The target is the Crp-type helix-turn-helix domain of the regulatory protein CysR from Synechococcus elongatus: RRAEAKLASLLGWIGERFGQPGATGWEIDLRRIPLTHQVIAELSGSTRVTTTRLLGEFRQAGRIHRRDRALIVRYPE

The starting binder is a 121-residue nanobody: ELQLVESGGGLVQAGGSLTVSCAASGSTFGIVNMGWSRQAPGKERELVAEIILLVIIKYADTVKGRFTISRDNAKNTLYLQMNSLKPEDTAMYYCAALTFPFGSSTTYQYWGQGTQVTVSG

Backbone model:
């Protein structure tokens, strides 16, 4: 689960540094920061396929979601 | 430990072109931003170009349209293509990097030793 932990840490760090604080999580404006699955994979040091799978798992778990043009990264529990 | 080594500096005539390179080695995982700064004798260091989160490219107004920053992610190498060089572009050019485990701020944490660019005429 090293790739999962790296991805979670990366998304939190991006949200904190480059996003805006929201009620339930950091809000990342994807117009300003076009975080494609390929970009996220490169930043985290993983493959795009692995990254896509993990992002799907995060979405199903409610850890991230998309609202309009923003990616919402929920705050740590 | 992350190491940055610049190369490609030299003497060039005004109006000419030059590309400088920055090789990143060692602990290269986690690099999220990279950029080029320059410092002329007696002046403050000036950030001239950067790539943020691999997707956002920014340039100082003094170099827009003349300089192009790019990165070869497979080789962990950052480039600065400098065209239409002017004598005022003469400076030591430094590569800089920010990593997310050690760089909680947006301030660059790792710097190379620099490569000299001298524009004559």
């Amino acid at each position: 689960r090293r790739a999962e932990a790296k991805l979670a840490s990366l998304l939190g760090w991006i949200g904190e540094r480059f996003g805006q604080p929201g009620a339930t999580g950091w809000e990342i404006d994807l117009r300003r920061i076009p975080l494609t699955h390929q970009v996220i994979a490169e930043l985290s040091g993983s493959t795009r396929v692995t990254t896509t799978r993990l992002l799907g798992e995060f979405r199903q778990a409610g850890r991230i979601h998309r609202r309009d043009r923003a990616l919402i990264v929920r705050y740590p529990e | 430990e992350l190491q940055l080594v610049e190369s490609g500096g030299g003497l060039v005539q005004a109006g000419g072109s030059l590309t400088v390179s920055c090789a990143a080695s060692g602990s290269t995982f986690g690099i999220v931003n990279m950029g080029w700064s320059r410092q002329a004798p007696g002046k403050e260091r000036e950030l001239v170009a950067e790539i943020i989160l691999l997707v956002i490219i920014k340039y100082a107004d003094t170099v827009k349209g003349r300089f192009t920053i790019s990165r070869d992610n497979a080789k962990n190498t950052l480039y600065l293509q400098m065209n239409s060089l002017k004598p005022e572009d003469t400076a030591m050019y430094y590569c800089a990097a920010l990593t997310f485990p050690f760089g909680s701020s947006t301030t660059y944490q790792y710097w190379g030793q620099g490569t000299q660019v001298t524009v004559s005429g």

The site is largely helical and hydrophobic. The binder's CDR2 loop covers target Ile14, Phe18, Ile33, Pro34, Val39, Glu42 and Leu43. CDR1 meets target Trp13, Leu43 and Gly45, while CDR3 reaches target Ser9, Leu10, Trp13 and Arg17. Numbering runs sequentially along each chain, without an antibody scheme, and every change is in the binder. All structures and binding outcomes here are computed, not measured.

## Trial 1: Val32Ile

Will the target be bound less tightly after Val32Ile? No, about equally tightly, by prediction. In this CDR1 position, valine and the slightly larger isoleucine both touch target Trp13 and Leu43. The parent sequence, meaning the best design so far, stays as it is.

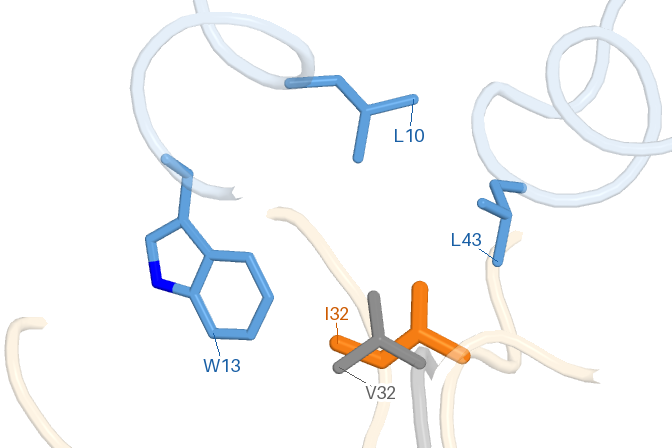
Val32Ile, with the old side chain gray, the new one orange, and target Leu10, Trp13 and Leu43 blue. Dashes in these pictures mark polar contacts in a single prediction; a bond that most other predictions lack is treated as absent in the text.

## Trial 2: Gly103Ala

Would Gly103Ala outperform the parent sequence? Yes, it is predicted to bind better, and it is carried forward. Neither residue makes steady contact with the target from this CDR3 position, so the contacts don't explain the gain.

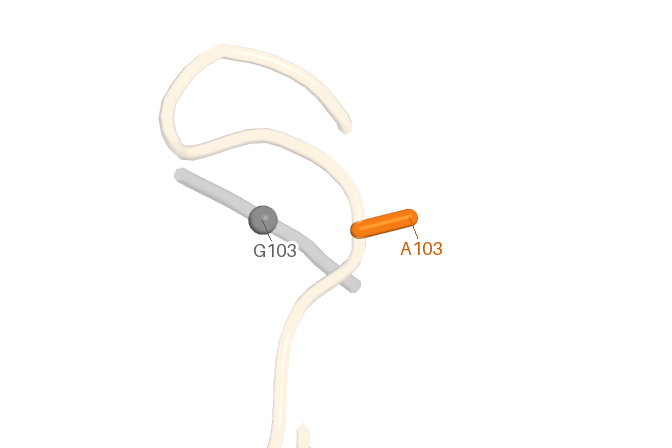
Gly103Ala, with no target residue close enough to draw.

## Trial 3: Phe100Ile

What does Phe100Ile do to affinity? Predicted affinity falls sharply. The CDR3 phenylalanine spans target Ser9, Leu10 and Trp13, whereas isoleucine keeps only Leu10. A broad, flat ring probably covers this helix face better than a branched chain.

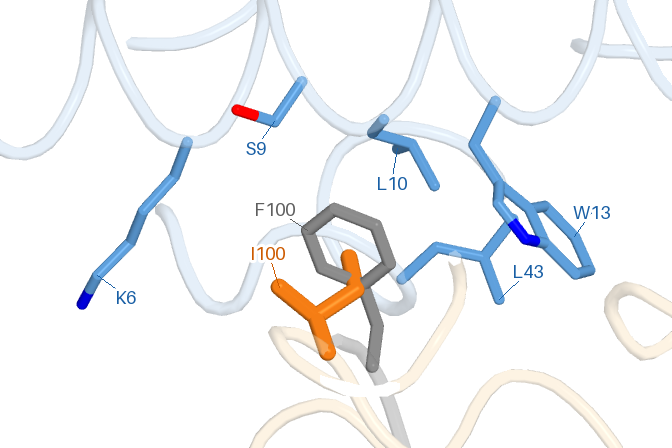
Phe100Ile beside target Ser9, Leu10 and Trp13.

## Trial 4: Ile56Tyr

Which binds more strongly, Ile56Tyr or the parent sequence? The prediction favors the parent. This CDR2 residue trades target Ile33 for Arg32, and binder Val55 loses Ile33 too. The bulkier, more polar tyrosine may fit that hydrophobic spot poorly.

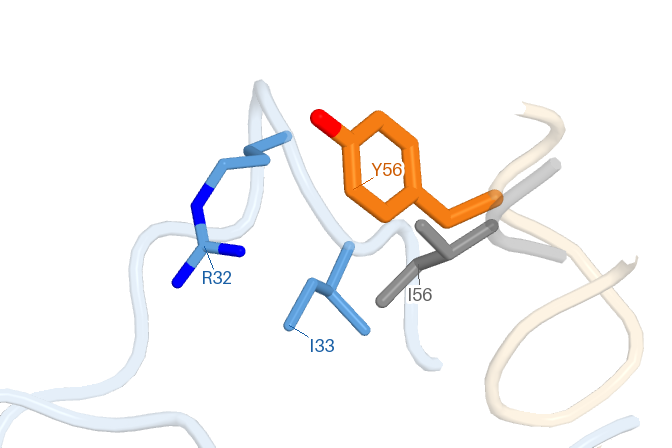
Ile56Tyr beside target Arg32 and Ile33.

## Trial 5: Val32Leu

Is Val32Leu an improvement or a regression? A predicted regression. Leucine touches target Trp13 and Leu43, where this parent's valine touches only Leu43. However, CDR2 loses contacts with target Ile33, so leucine's different branching may shift the binder's seating.

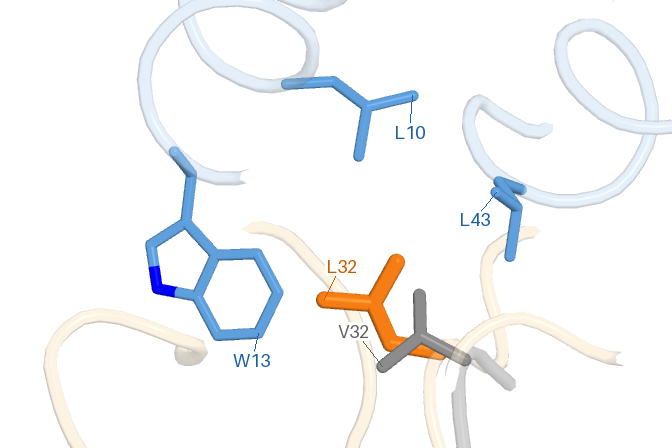
Val32Leu near target Leu10, Trp13 and Leu43.

## Trial 6: Phe100Leu

Is Phe100Leu a neutral change? No, modelled binding weakens. Leucine holds target Ser9 and Leu10 but lets go of Trp13, suggesting that hydrophobicity alone cannot replace the ring.

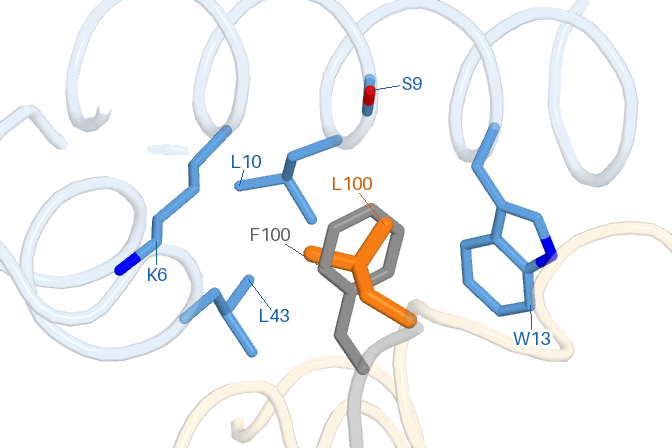
Phe100Leu facing target Ser9, Leu10 and Trp13.

## Trial 7: Asn33Phe

Will Asn33Phe loosen binding? No, it is predicted to tighten it slightly, and it joins the parent sequence. The CDR1 asparagine has no steady partner, while phenylalanine reaches target Phe18, plausibly burying more aromatic surface. Binder Ala103 also settles against target Trp13.

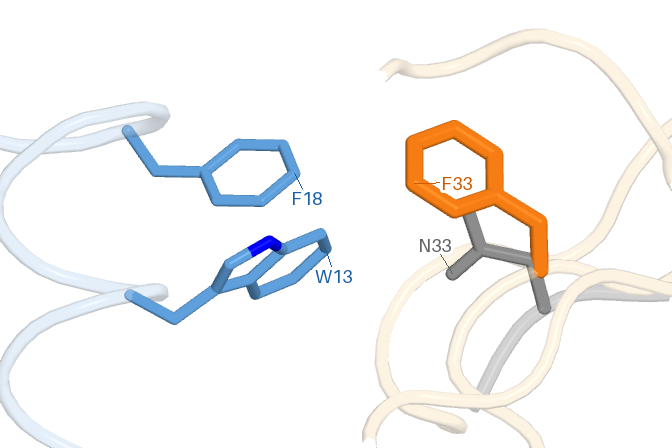
Asn33Phe near target Trp13 and Phe18.

## Trial 8: Val55Phe, Ile56Met, Phe100Ile

Would Val55Phe, Ile56Met and Phe100Ile together beat the parent sequence? No, they are predicted to fall far short. In CDR2, Phe55 loses target Val39 and Met56 adds target Phe18. Ile100 keeps the ring's partners this time, yet its earlier result makes it a suspect, though the three effects cannot be separated.

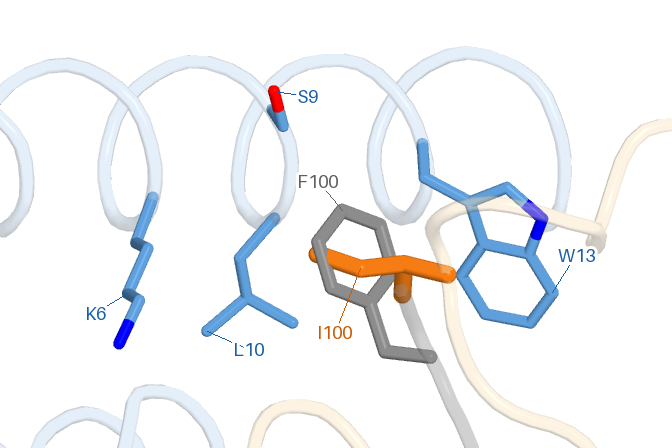
Phe100Ile beside target Lys6, Ser9, Leu10 and Trp13.

## Trial 9: Val32Ile

How does Val32Ile affect affinity in the current parent? No discernible effect is predicted. Isoleucine adds target Leu43 to Trp13, and binder Arg71 forms a salt bridge with target Glu42. Losses elsewhere, including binder Ser104's hydrogen bond to target Arg17, may offset this. Valine stays.

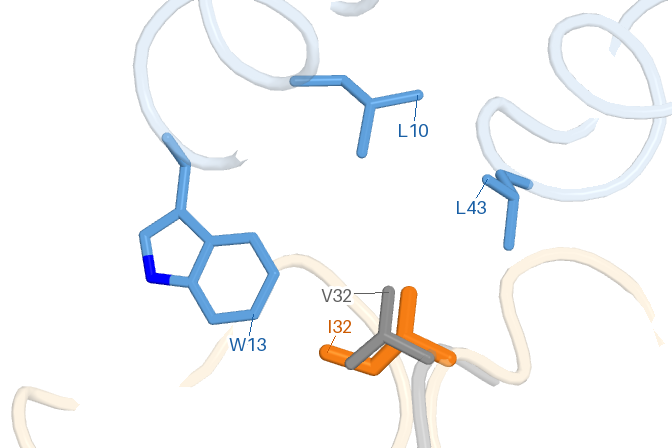
Val32Ile near target Leu10, Trp13 and Leu43.

## Trial 10: Thr106Ser

Which is stronger, Thr106Ser or the parent sequence? Neither, as modelled, so threonine stays. It has no steady contact, and serine only grazes target Arg17, so this CDR3 methyl group seems to matter little.

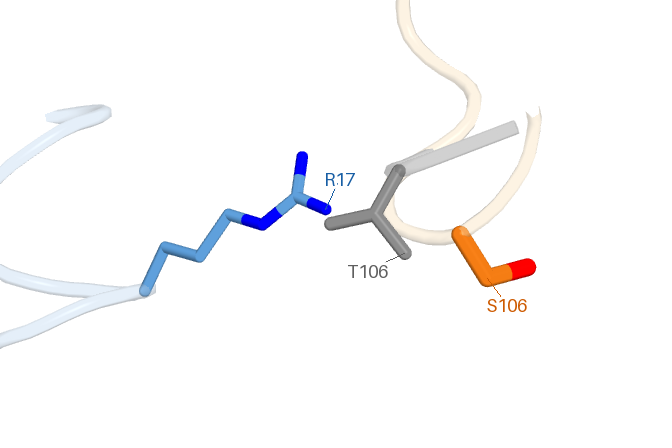
Thr106Ser near target Arg17.

## Trial 11: Phe29Leu, Val32Ala, Phe100Tyr

Are Phe29Leu, Val32Ala and Phe100Tyr a step forward or back? A large step back in predicted binding. Leu29 still meets target Gly45, Ala32 still meets target Trp13, and Tyr100 keeps its partners while adding a hydrogen bond to target Ser9's backbone. Smaller CDR1 side chains or the cost of burying a hydroxyl could be responsible, but the contacts don't settle it.

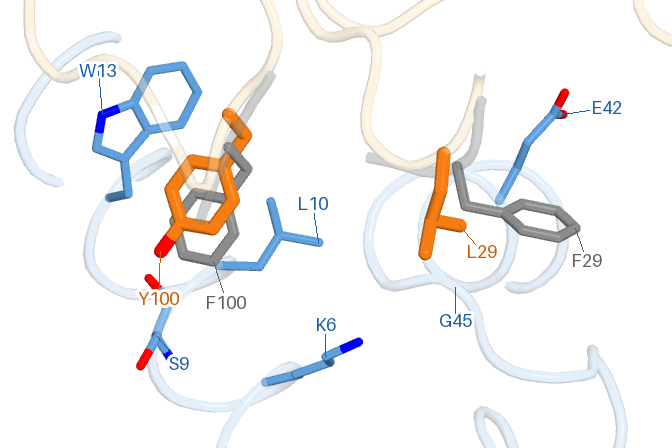
Phe100Tyr and Phe29Leu near target Ser9, Leu10, Trp13 and Gly45.

## Trial 12: Leu54Gly

Is Leu54Gly neutral for binding? No, it is predicted to be detrimental. The CDR2 leucine lies against target Val39, Glu42 and Leu43. Glycine, lacking a side chain, gives up all of these and may also loosen the loop.

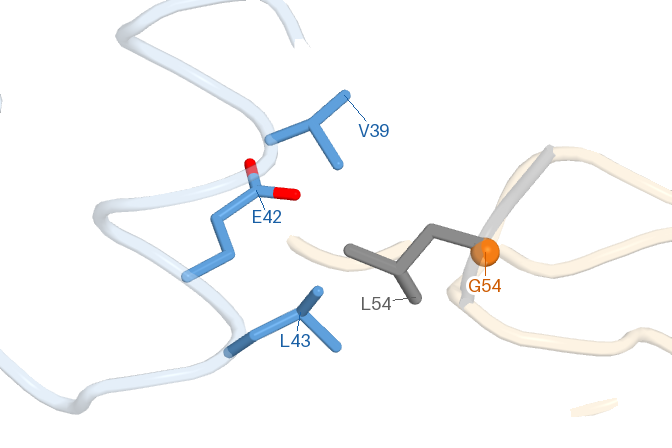
Leu54Gly beside target Val39, Glu42 and Leu43.

## Trial 13: Ala103Gly

Will the target be held less tightly after Ala103Gly? No, computed binding is about the same. Glycine loses alanine's packing against target Trp13 but keeps the backbone hydrogen bond to it. Alanine stays, although its earlier advantage is not evident in this parent.

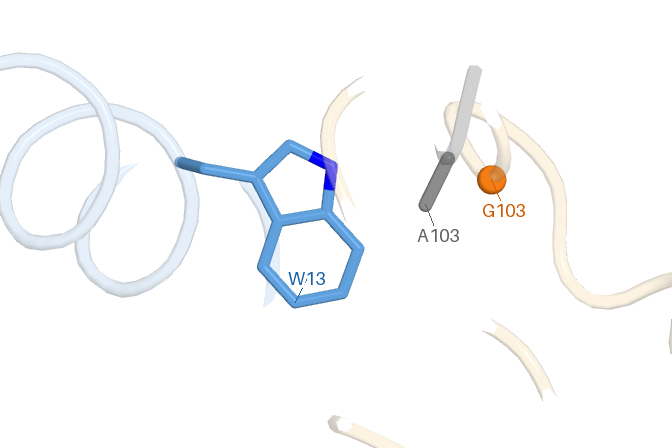
Ala103Gly beside target Trp13.

## Trial 14: Gly30Trp

Would Gly30Trp outperform the parent sequence? No, it is expected to bind more weakly. This CDR1 position keeps its backbone hydrogen bond with target Leu43 and gains contact with target Lys6. Meanwhile, binder Lys58 comes close to target Arg32. Repulsion between those positive charges, or the loss of glycine's flexibility, may contribute.

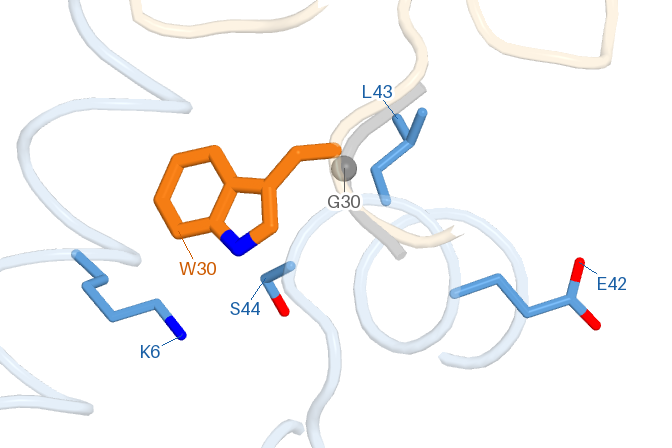
Gly30Trp near target Lys6, Glu42, Leu43 and Ser44.

## Trial 15: Leu53Phe

What happens to affinity with Leu53Phe? It is predicted to drop steeply. The CDR2 leucine nestles among target Ile14, Phe18 and Leu43. Phenylalanine swaps Leu43 for target Ile33, and its binder neighbors Ile52, Leu54 and Val55 each lose contacts. The ring is probably the wrong shape for this space.

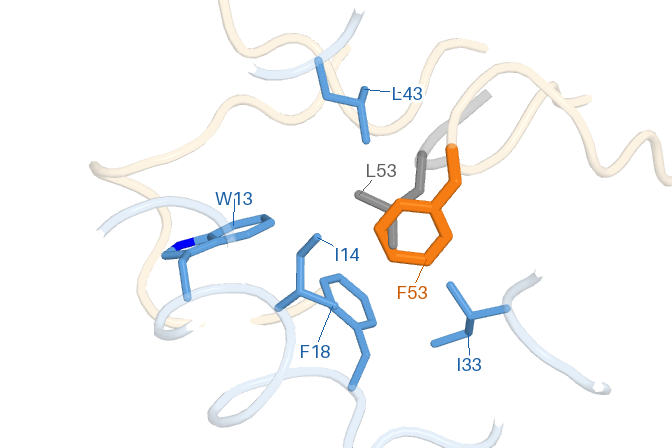
Leu53Phe among target Ile14, Phe18, Ile33 and Leu43.

## Trial 16: Gly30His, Phe33Val, Ala103Val

Which binds more strongly, the parent sequence or a variant with Gly30His, Phe33Val and Ala103Val? The parent, by prediction. His30 hydrogen-bonds to target Lys6, but the backbone bond with target Leu43 disappears. Val33 loses target Phe18 and Val103 loses target Trp13. Any of these losses could matter.

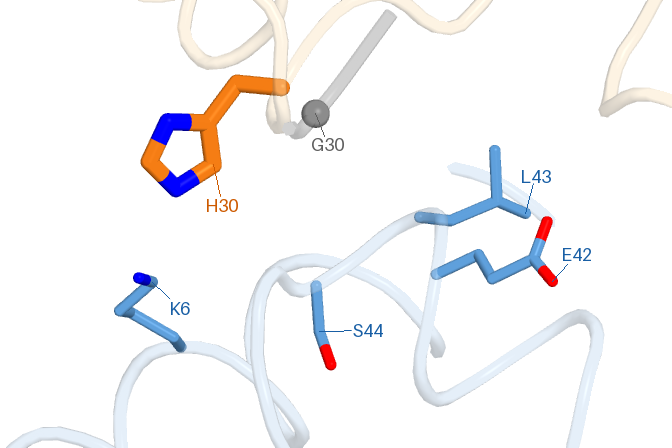
Gly30His near target Lys6, Glu42, Leu43 and Ser44.

## Trial 17: Phe33His, Pro101Arg, Ala103Gly

Do Phe33His, Pro101Arg and Ala103Gly make an improvement or a regression? A regression in modelled binding. The more polar His33 only brushes target Trp13 and Phe18, while Arg101 and Gly103 in CDR3 have no steady partners. Since Ala103Gly alone ties, suspicion falls on the other changes or on the combination.

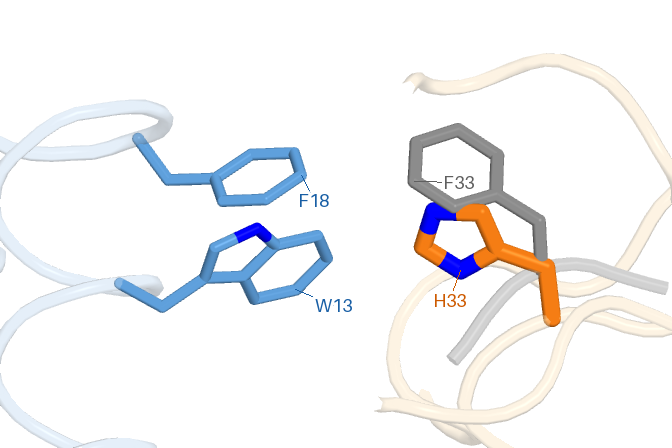
Phe33His near target Trp13 and Phe18.

## Trial 18: Val32Ile, Ile57Pro, Pro101Arg

Are Val32Ile, Ile57Pro and Pro101Arg neutral together? No, they are predicted to help slightly, and all three are carried forward. Ile32 adds target Leu43, and target Glu42 gains a backbone hydrogen bond with binder Gly30 and a salt bridge with binder Arg71. Yet Val32Ile alone makes those same contacts and only ties. Neither Pro57 in CDR2 nor Arg101 steadily touches the target, so the source of the gain is unclear.

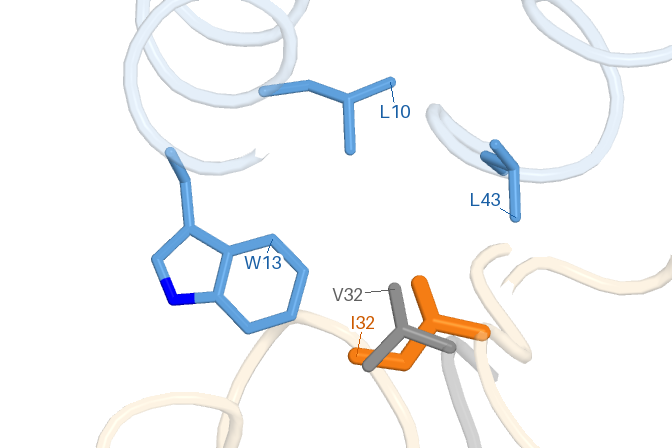
Val32Ile beside target Leu10, Trp13 and Leu43.

## Trial 19: Ile31Met, Val55Met, Ser104Tyr

Will the target be bound less tightly after Ile31Met, Val55Met and Ser104Tyr? Yes, according to the prediction. Met31 remains peripheral, Met55 adds target Ile33, and Tyr104 exchanges a faint contact with target Arg17 for Trp13. Binder Ile32 loses target Leu43 and binder Asn73 loses its hydrogen bond to target Glu42, which may outweigh the additions.

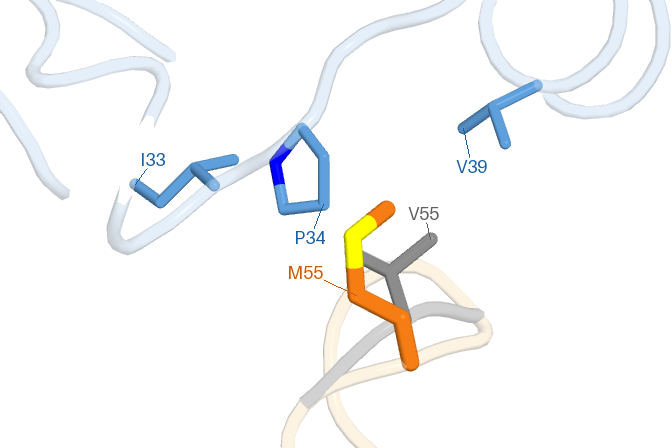
Val55Met beside target Ile33, Pro34 and Val39.

## What this target wants

The best design comes from trial 18 and carries Val32Ile, Asn33Phe, Ile57Pro, Pro101Arg and Gly103Ala: ELQLVESGGGLVQAGGSLTVSCAASGSTFGIIFMGWSRQAPGKERELVAEIILLVIPKYADTVKGRFTISRDNAKNTLYLQMNSLKPEDTAMYYCAALTFRFASSTTYQYWGQGTQVTVSG

It is predicted to bind far better than the start, with moderate confidence in the modelled interface.

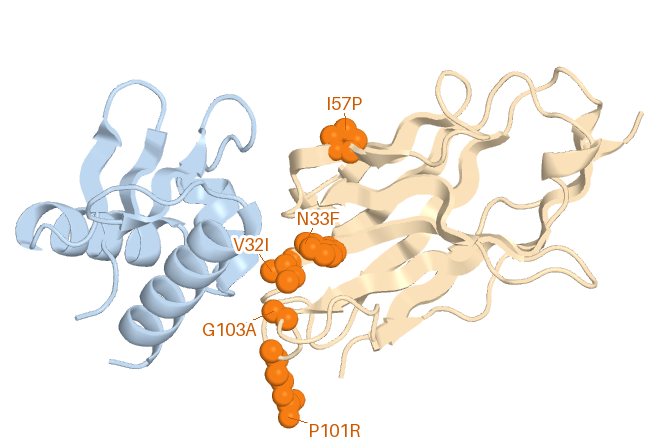
The final complex, with the target pale blue, the binder pale orange and the changed side chains as orange spheres.

The predictions favor a closely fitted hydrophobic surface. They prefer phenylalanine at binder position 100, across target Ser9, Leu10 and Trp13, and more mildly at 33, against target Phe18. In CDR2 they favor aliphatic side chains from Ile52 to Ile56, notably Leu53 among target Ile14, Phe18 and Leu43, Leu54 beside Leu43, and Ile56 against target Ile33. Binder position 32 takes valine or isoleucine, and 30 does best as glycine among the residues tried. In the best design, binder Gly30, Arg71 and Asn73 supply polar contacts to target Glu42.

The predictions discourage isoleucine or leucine at binder position 100, leucine at 32, tryptophan at 30, phenylalanine at 53, tyrosine at 56 and removal of the side chain at 54. Extra contacts often bring no predicted gain here, so preserving the existing fit looks more useful than adding bulk.